Nanobody edits against a bacterial DUF6504 domain-containing protein

The target was a bacterial DUF6504 domain-containing protein.

Target sequence: MITEIDEPIKVGAVFGADCIGGKKIKPVWFAWKGRQYRIKEVTYTWTNKEGRAVIYYFSVTDSQNLYEIAYNTETMVWRLMAVEVEG

Starting nanobody, numbered sequentially along the chain: EVQLVESGGGLVQAGGSLRLFCAASGFTFSDYAMSWLRQAPGKRREWVALINFDGGTQYADSVKDRFTISRDNAKNTVSLQMNSLKPEDTAIYFCARHDRGIGPPRVDYYSYWGQGTQVTVSS

A model of the two together, with the target as the first chain:
């Protein structure tokens, strides 16, 4: 079941690290509602533009759930877009 | 209105090559990641390849090193070069605009699709 969230989050990321899809930013954890989630794998990425803003999207897993997180390169804000509870 | 039109499908022998094209209109093509997906007879659609607006690419393991996705933003086209084709590559191939997604790419996350082009690989 996929739940839309669309909330700002804090993310720990390594800049200059290779990530799938040719990205040089690799998220390694995020914090949401007082809990920290360790990212075990970035499973999929894509990148779109919204106006002038380049948005990097990451599909990530903590081995229990899948998460869609997004990084706005103009505002430098990360958002948790959606969660899928594995089944 | 968003329109995606695939072409270039056909019959080819195993080990052969084929190049697919997708013509896009009705949106700012250069802003969006684009994907190819395929549906074999009796199977669910599966993701094949993605190209980001800036040219970065990703491939399904089953086609990695055999298929190459590319784009031409001046012509609003996405292409899929398919080499070393196998009978299991037989499918209808679809071009799709990639807006959202969670987990491995899935059919239910693509809102805009072409009608598809048939690729048949004979042994």

All structures and binding effects described here were predicted by computation, not measured.

The first mutant changed glycine 103 to serine in the binder's CDR3 loop and ranked about level with its parent, the starting design. The Gly103 backbone had hydrogen-bonded to target Ser59, whereas serine only grazed that residue, so the bond appeared dispensable. An edit was carried forward only if the mutant outranked the parent, and this one was set aside.

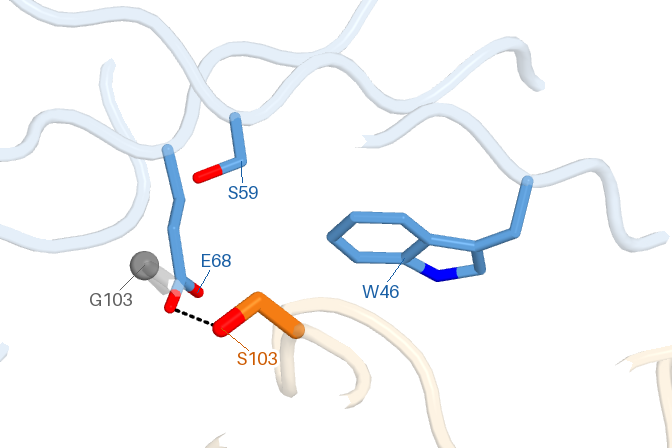
Glycine 103 to serine, with the parent overlaid on the new pose: old residue in gray, new in orange, and target Trp46, Ser59 and Glu68 in blue. The close-ups each come from a single predicted structure, whose polar contacts are dashed; the text counts only contacts that most of the models share.

Changing tyrosine 109 to phenylalanine, also in CDR3, was predicted to be neutral. Either ring rested against target Ile2, which suggested that this hydrophobic contact had no need of the hydroxyl group.

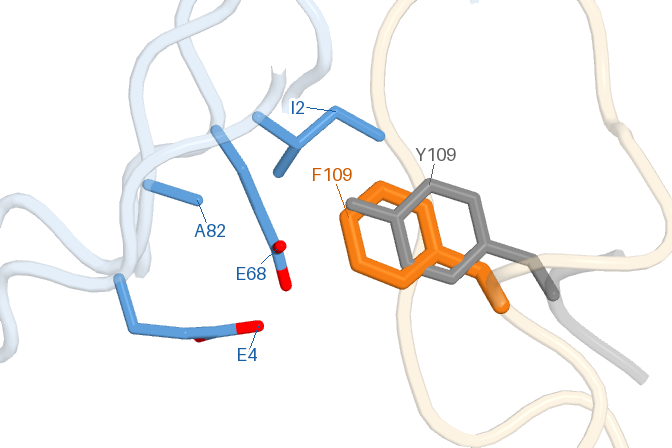
Tyrosine 109 to phenylalanine, with target Ile2, Glu4, Glu68 and Ala82.

The CDR3 edit of arginine 100 to tyrosine ranked lower than the parent. Arginine had formed salt bridges with target Glu4 and Glu68. Tyrosine lay against Glu4 and hydrogen-bonded to it, but lost Glu68. A neutral hydroxyl was probably a poor substitute for a positive charge beside these carboxylates.

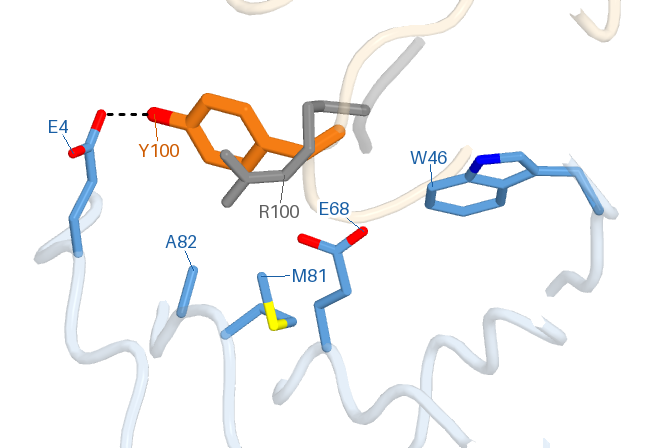
Arginine 100 to tyrosine, with target Glu4, Glu68 and Met81.

When alanine 33 was changed to asparagine in CDR1, the modelled interface deteriorated. Alanine had sat against target Trp46, its backbone hydrogen-bonded to target Asn48. Asparagine bonded instead to the backbone of target Thr47, the pose shifted, and binder Asp31 parted from target Lys49. The larger, polar side chain apparently could not fit without moving the binder.

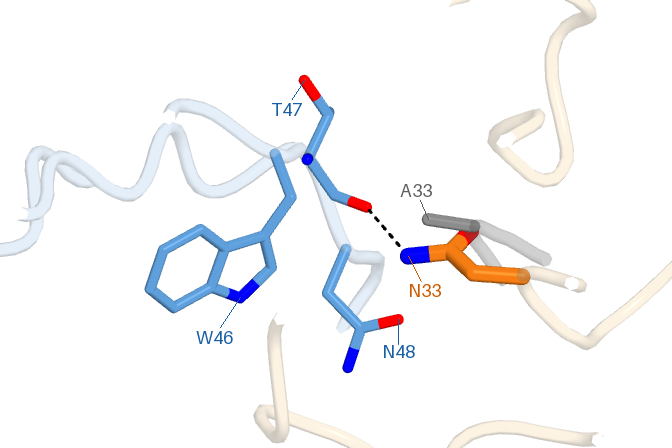
Alanine 33 to asparagine, with target Trp46, Thr47 and Asn48.

A mutant changing arginine 100 to phenylalanine was predicted to bind more weakly. The ring found a hydrophobic partner in target Ala82, but the salt bridges to target Glu4 and Glu68 disappeared. As with tyrosine, aromatic packing did not seem to repay the loss of charge.

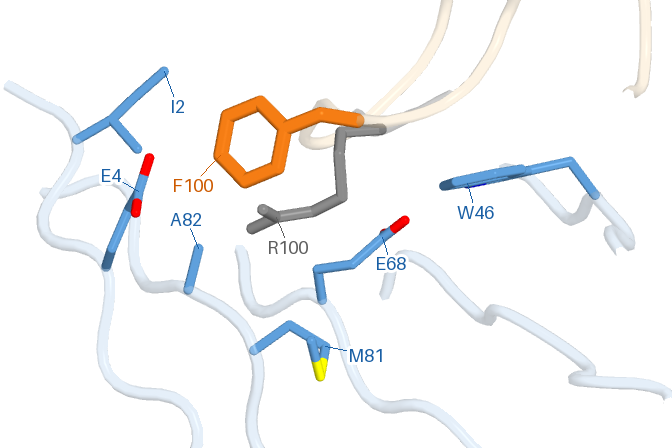
Arginine 100 to phenylalanine, with target Glu4, Glu68 and Ala82.

Editing asparagine 52 to tyrosine in CDR2 was predicted to be strongly deleterious. Asparagine had fitted against target Trp46 and Thr47 and hydrogen-bonded to the Thr47 backbone. The mutant could not be placed reliably on the target, so its contacts were unknown. A bulky ring may have been too large for a site so close to the target's main chain.

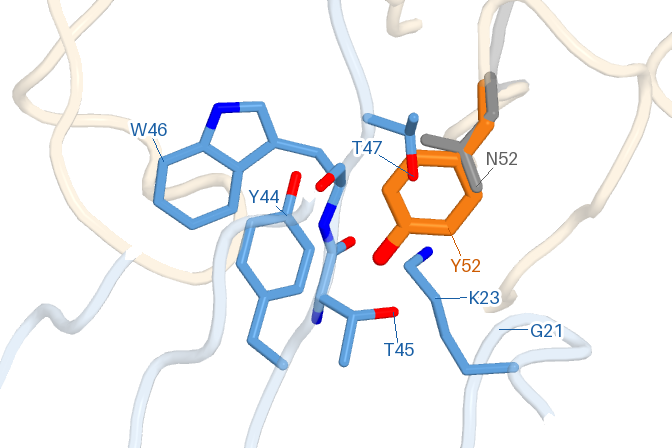
Asparagine 52 to tyrosine, overlaid on the parent's pose, with target Thr45, Trp46 and Thr47.

Aspartate 99 to methionine and arginine 100 to tyrosine, made together in CDR3, came out far behind in the prediction. In the parent, the Asp99 backbone had hydrogen-bonded to target Trp46, next to the salt bridges of binder Arg100. No dependable pose emerged for the mutant. Tyrosine alone had cost less, suggesting that methionine added to the damage, either by itself or in combination.

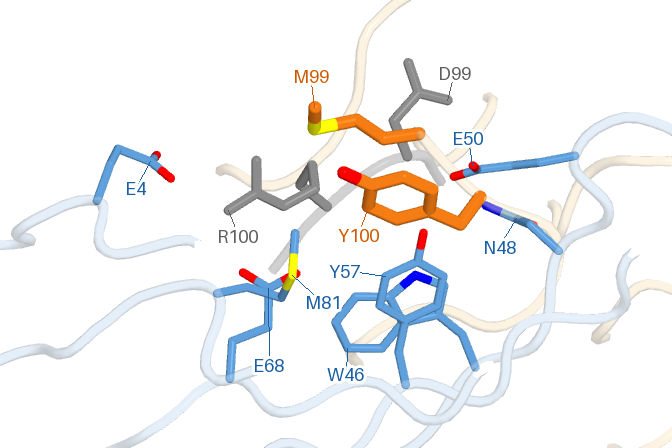
Aspartate 99 to methionine and arginine 100 to tyrosine, overlaid on the parent's pose, with target Glu4, Trp46 and Glu68.

Combining glutamine 58 to glutamate in CDR2 with arginine 100 to histidine gave a mutant that ranked lower. Glutamine had touched target Gly21 and hydrogen-bonded to the backbone and side chain of target Thr45, whereas glutamate scarcely reached either residue. Histidine, shorter than arginine and mostly uncharged, gave up the salt bridges and only brushed target Glu50 and Tyr57. Binder Ile102 also lost part of its packing. The costs of the two edits could not be separated.

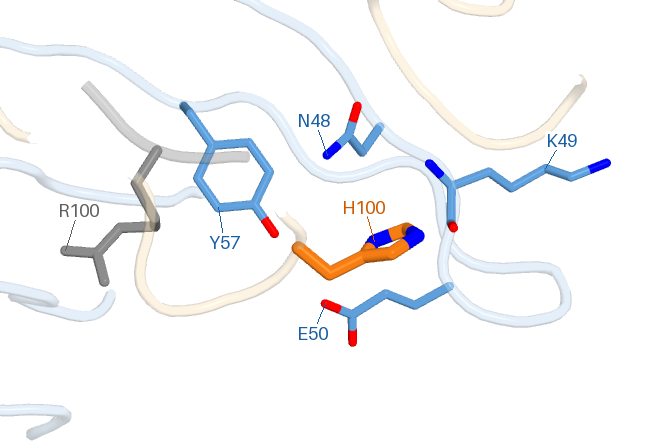
Arginine 100 to histidine, with the parent overlaid on the new pose, showing target Glu50 and Tyr57.

Aspartate 31 to glycine in CDR1, paired with tyrosine 110 to methionine in CDR3, left the ranking essentially unchanged. Glycine stopped packing against target Lys49 but kept the hydrogen bond between their backbones. Tyrosine had only skimmed target Tyr44, and methionine found no lasting partner. Neither original side chain seemed essential in this parent.

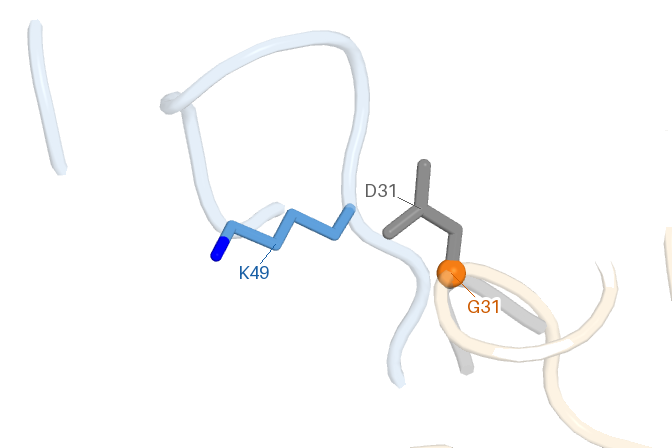
Aspartate 31 to glycine, with target Lys49.

The edit of glutamine 58 to leucine was predicted to be neutral. Leucine lay against target Thr45 without glutamine's hydrogen bonds, and binder Arg100 lost its salt bridge to target Glu4. New hydrogen bonds elsewhere may have compensated: binder Trp47 to target Tyr44, binder Arg100 to the backbone of target Met81, and the backbone of binder Gly101 to target Glu68.

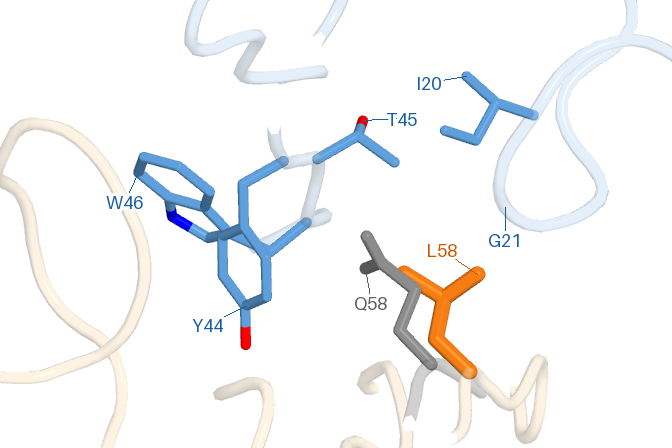
Glutamine 58 to leucine, with target Gly21, Tyr44 and Thr45.

With glycine 101 changed to tyrosine in CDR3, the binder came out behind in the prediction. Glycine had made little contact, while tyrosine packed against target Tyr44 and Trp46 and bonded through its backbone to target Glu68. However, neighbouring binder Ile102 lost touch with target Ile2 and Val83. The ring may have gained its contacts at the expense of the loop's overall fit.

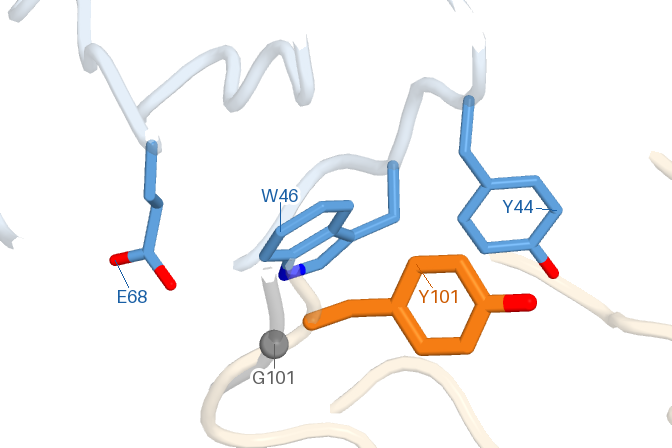
Glycine 101 to tyrosine, with target Tyr44, Trp46 and Glu68.

The mutant changing alanine 33 to arginine ranked far lower, and its position on the target was uncertain. A long, charged side chain had replaced the methyl group that nestled against target Trp46. Taken with the asparagine result, this suggested that there was room here only for a small residue.

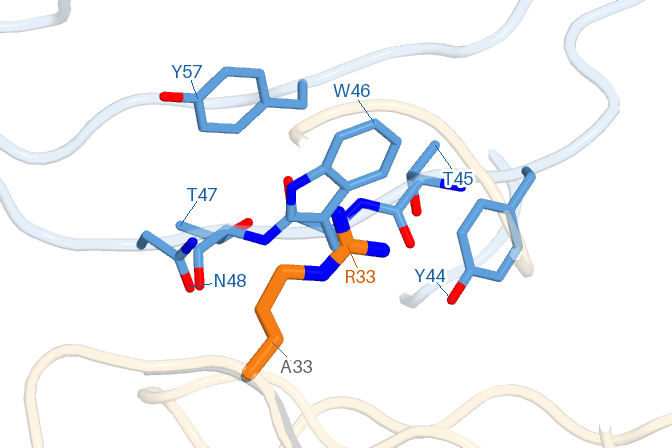
Alanine 33 to arginine, overlaid on the parent's pose, with target Trp46, Thr47 and Asn48.

Phenylalanine 53 to leucine in CDR2 and glycine 101 to lysine in CDR3 were together predicted to be highly deleterious. The phenylalanine ring had covered target Thr47, Asn48, Lys49 and Val54, and glycine had lain near target Trp46 and Glu68. A smaller packing surface and a crowded CDR3 were both plausible causes, but without a trustworthy pose or separate mutants, neither could be singled out.

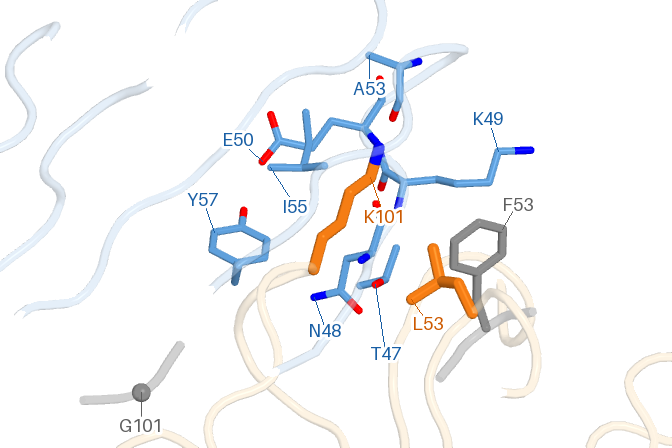
Phenylalanine 53 to leucine and glycine 101 to lysine, overlaid on the parent's pose, with target Thr47, Asn48 and Lys49.

Changing aspartate 31 to leucine gave a mutant predicted to bind more weakly. Both residues packed against target Lys49 and shared a backbone hydrogen bond with it, so the contacts did not explain the difference. A hydrophobic side chain may simply have been less suitable beside a lysine.

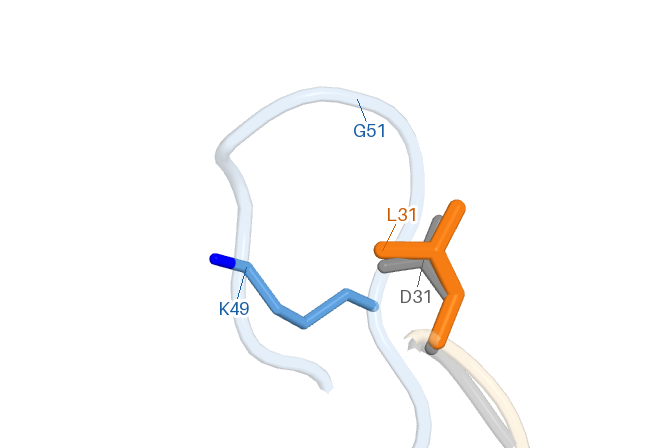
Aspartate 31 to leucine, with target Lys49 and Gly51.

Glycine 56 to asparagine, in CDR2, made no appreciable difference to the ranking. Glycine had no consistent partner, and asparagine just reached the target loop at Gly21 and Gly22. Meanwhile, binder Gln58 lost its contact with target Gly21, and binder Arg100 its salt bridge to target Glu4. The starting design remained the parent.

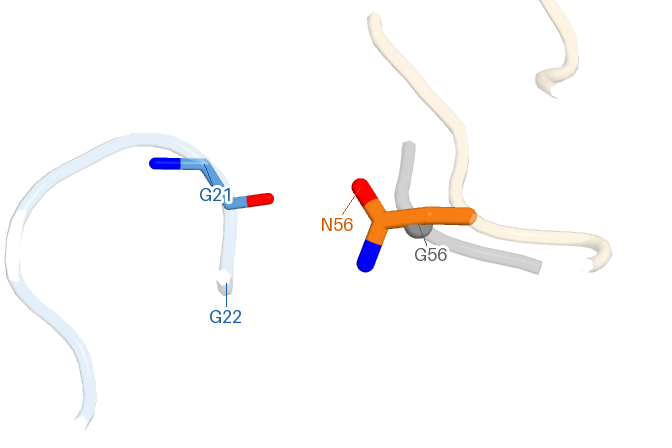
Glycine 56 to asparagine, with target Gly21 and Gly22.

The mutant changing aspartate 31 to asparagine ranked higher and became the new parent. Packing and backbone hydrogen bonding to target Lys49 were unchanged, leaving no visible cause for the gain. Removing a negative charge near lysine might seem unfavorable, but aspartate had formed no salt bridge there. With glycine tolerated in a double mutant and leucine disfavored, a neutral, polar side chain appeared to suit the site best.

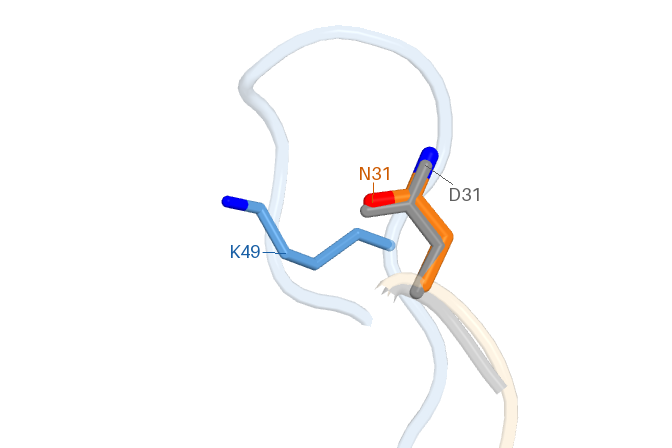
Aspartate 31 to asparagine, with target Lys49.

On this parent, leucine 50 to isoleucine in CDR2 together with aspartate 99 to arginine came out far behind in the prediction. Both original residues had engaged target Trp46, leucine by packing and aspartate through its backbone. The mutant had no convincing pose. Altered branching at position 50 or charge reversal beside binder Arg100 could have disturbed that region, but neither edit was tested alone.

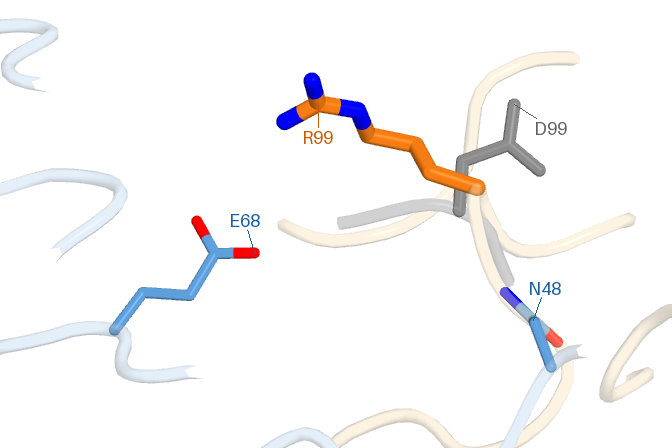
Aspartate 99 to arginine, overlaid on the parent's pose, with target Asn48 and Glu68.

When asparagine 31 to isoleucine was combined with tyrosine 32 to leucine in CDR1, the modelled interface deteriorated sharply. Isoleucine kept the contacts with target Lys49, and leucine packed against target Asn48, which tyrosine had only grazed. Farther away, binder Trp47 and Pro104 met target Tyr44, but binder Asp99 lost its backbone bond to target Trp46 and binder Arg100 its packing against target Glu68. The pair of edits seemed to have unsettled CDR3, though their separate shares were unknown.

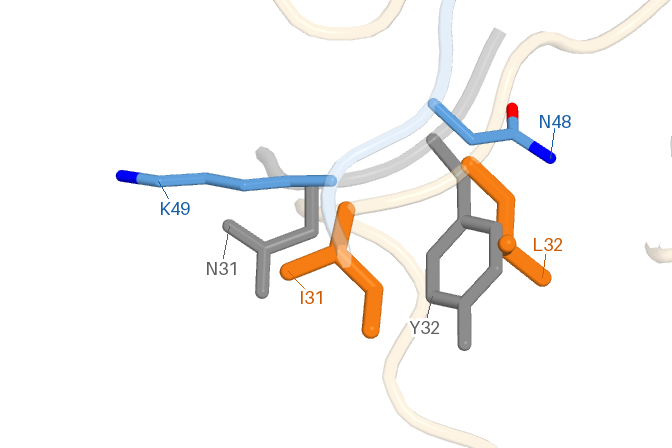
Asparagine 31 to isoleucine and tyrosine 32 to leucine, with target Asn48 and Lys49.

Glycine 56 to asparagine, combined with proline 105 to serine in CDR3, was predicted to be beneficial, and both edits were kept. Asparagine again brushed target Gly21 and Gly22, while serine gave up proline's contact with target Tyr44. Binder Arg100 gained packing against target Met81, and binder Arg106 against target Ile2. Target Glu68 lost its contact with binder Ile102 but gained a hydrogen bond from the backbone of binder Gly101. Removing the rigid proline may have let CDR3 settle differently. Asparagine alone had been neutral on the earlier parent, but serine was never tried alone, so the gain may have depended on the combination.

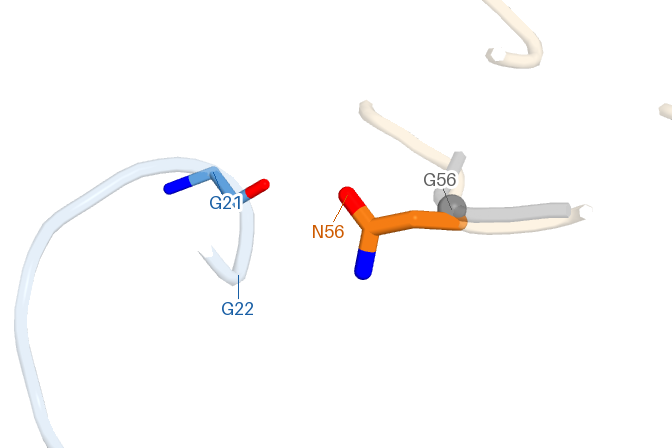
Glycine 56 to asparagine in the double mutant, with target Gly21 and Gly22.

This mutant was the best design overall, differing from the start at Asn31, Asn56 and Ser105. It ranked far higher than the starting nanobody, although its interface was predicted with only moderate confidence.

Final nanobody: EVQLVESGGGLVQAGGSLRLFCAASGFTFSNYAMSWLRQAPGKRREWVALINFDGNTQYADSVKDRFTISRDNAKNTVSLQMNSLKPEDTAIYFCARHDRGIGPSRVDYYSYWGQGTQVTVSS

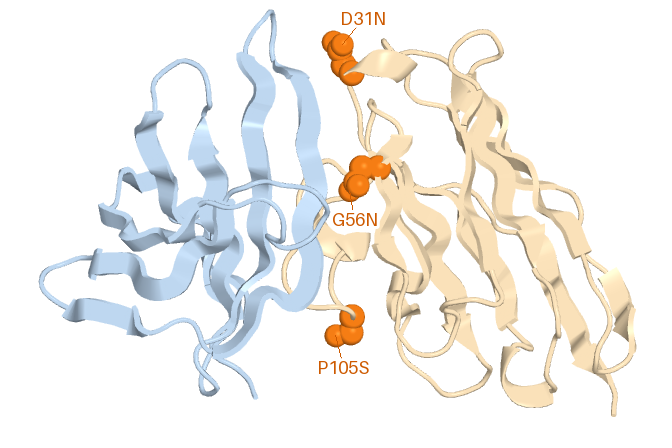
The whole final complex, with the target in pale blue, the binder in pale orange and the side chains that differ from the start as orange spheres.

Overall, the predictions favored a binder that fitted closely along the target strand from Tyr44 to Lys49. On the binder, this meant a small Ala33 and a hydrophobic Leu50 against target Trp46, a compact Asn52 bonded to the backbone of target Thr47, and the broad ring of Phe53 alongside. Binder His98 and Asp99 added backbone hydrogen bonds, and a neutral amide did best at position 31. The case for keeping Leu50, Phe53 and Asp99 rested on contacts and double mutants, and His98 was never varied.

In CDR3, the predictions favored a positively charged Arg100 facing target Glu4 and Glu68, followed by glycine at 101. Binder Ile102 lay across a largely hydrophobic patch including target Ile2, Leu66, Tyr67, Ala82 and Val83, and binder Arg106 paired with target Glu84, though neither was tested by an edit. Binder positions 56, 58, 103 and 109 tolerated the single edits tried, and proline was not needed at 105. The changes to avoid, by these predictions, were added bulk at 33, 52 or 101, a large hydrophobic residue at 31, and an aromatic ring in place of the charge at 100.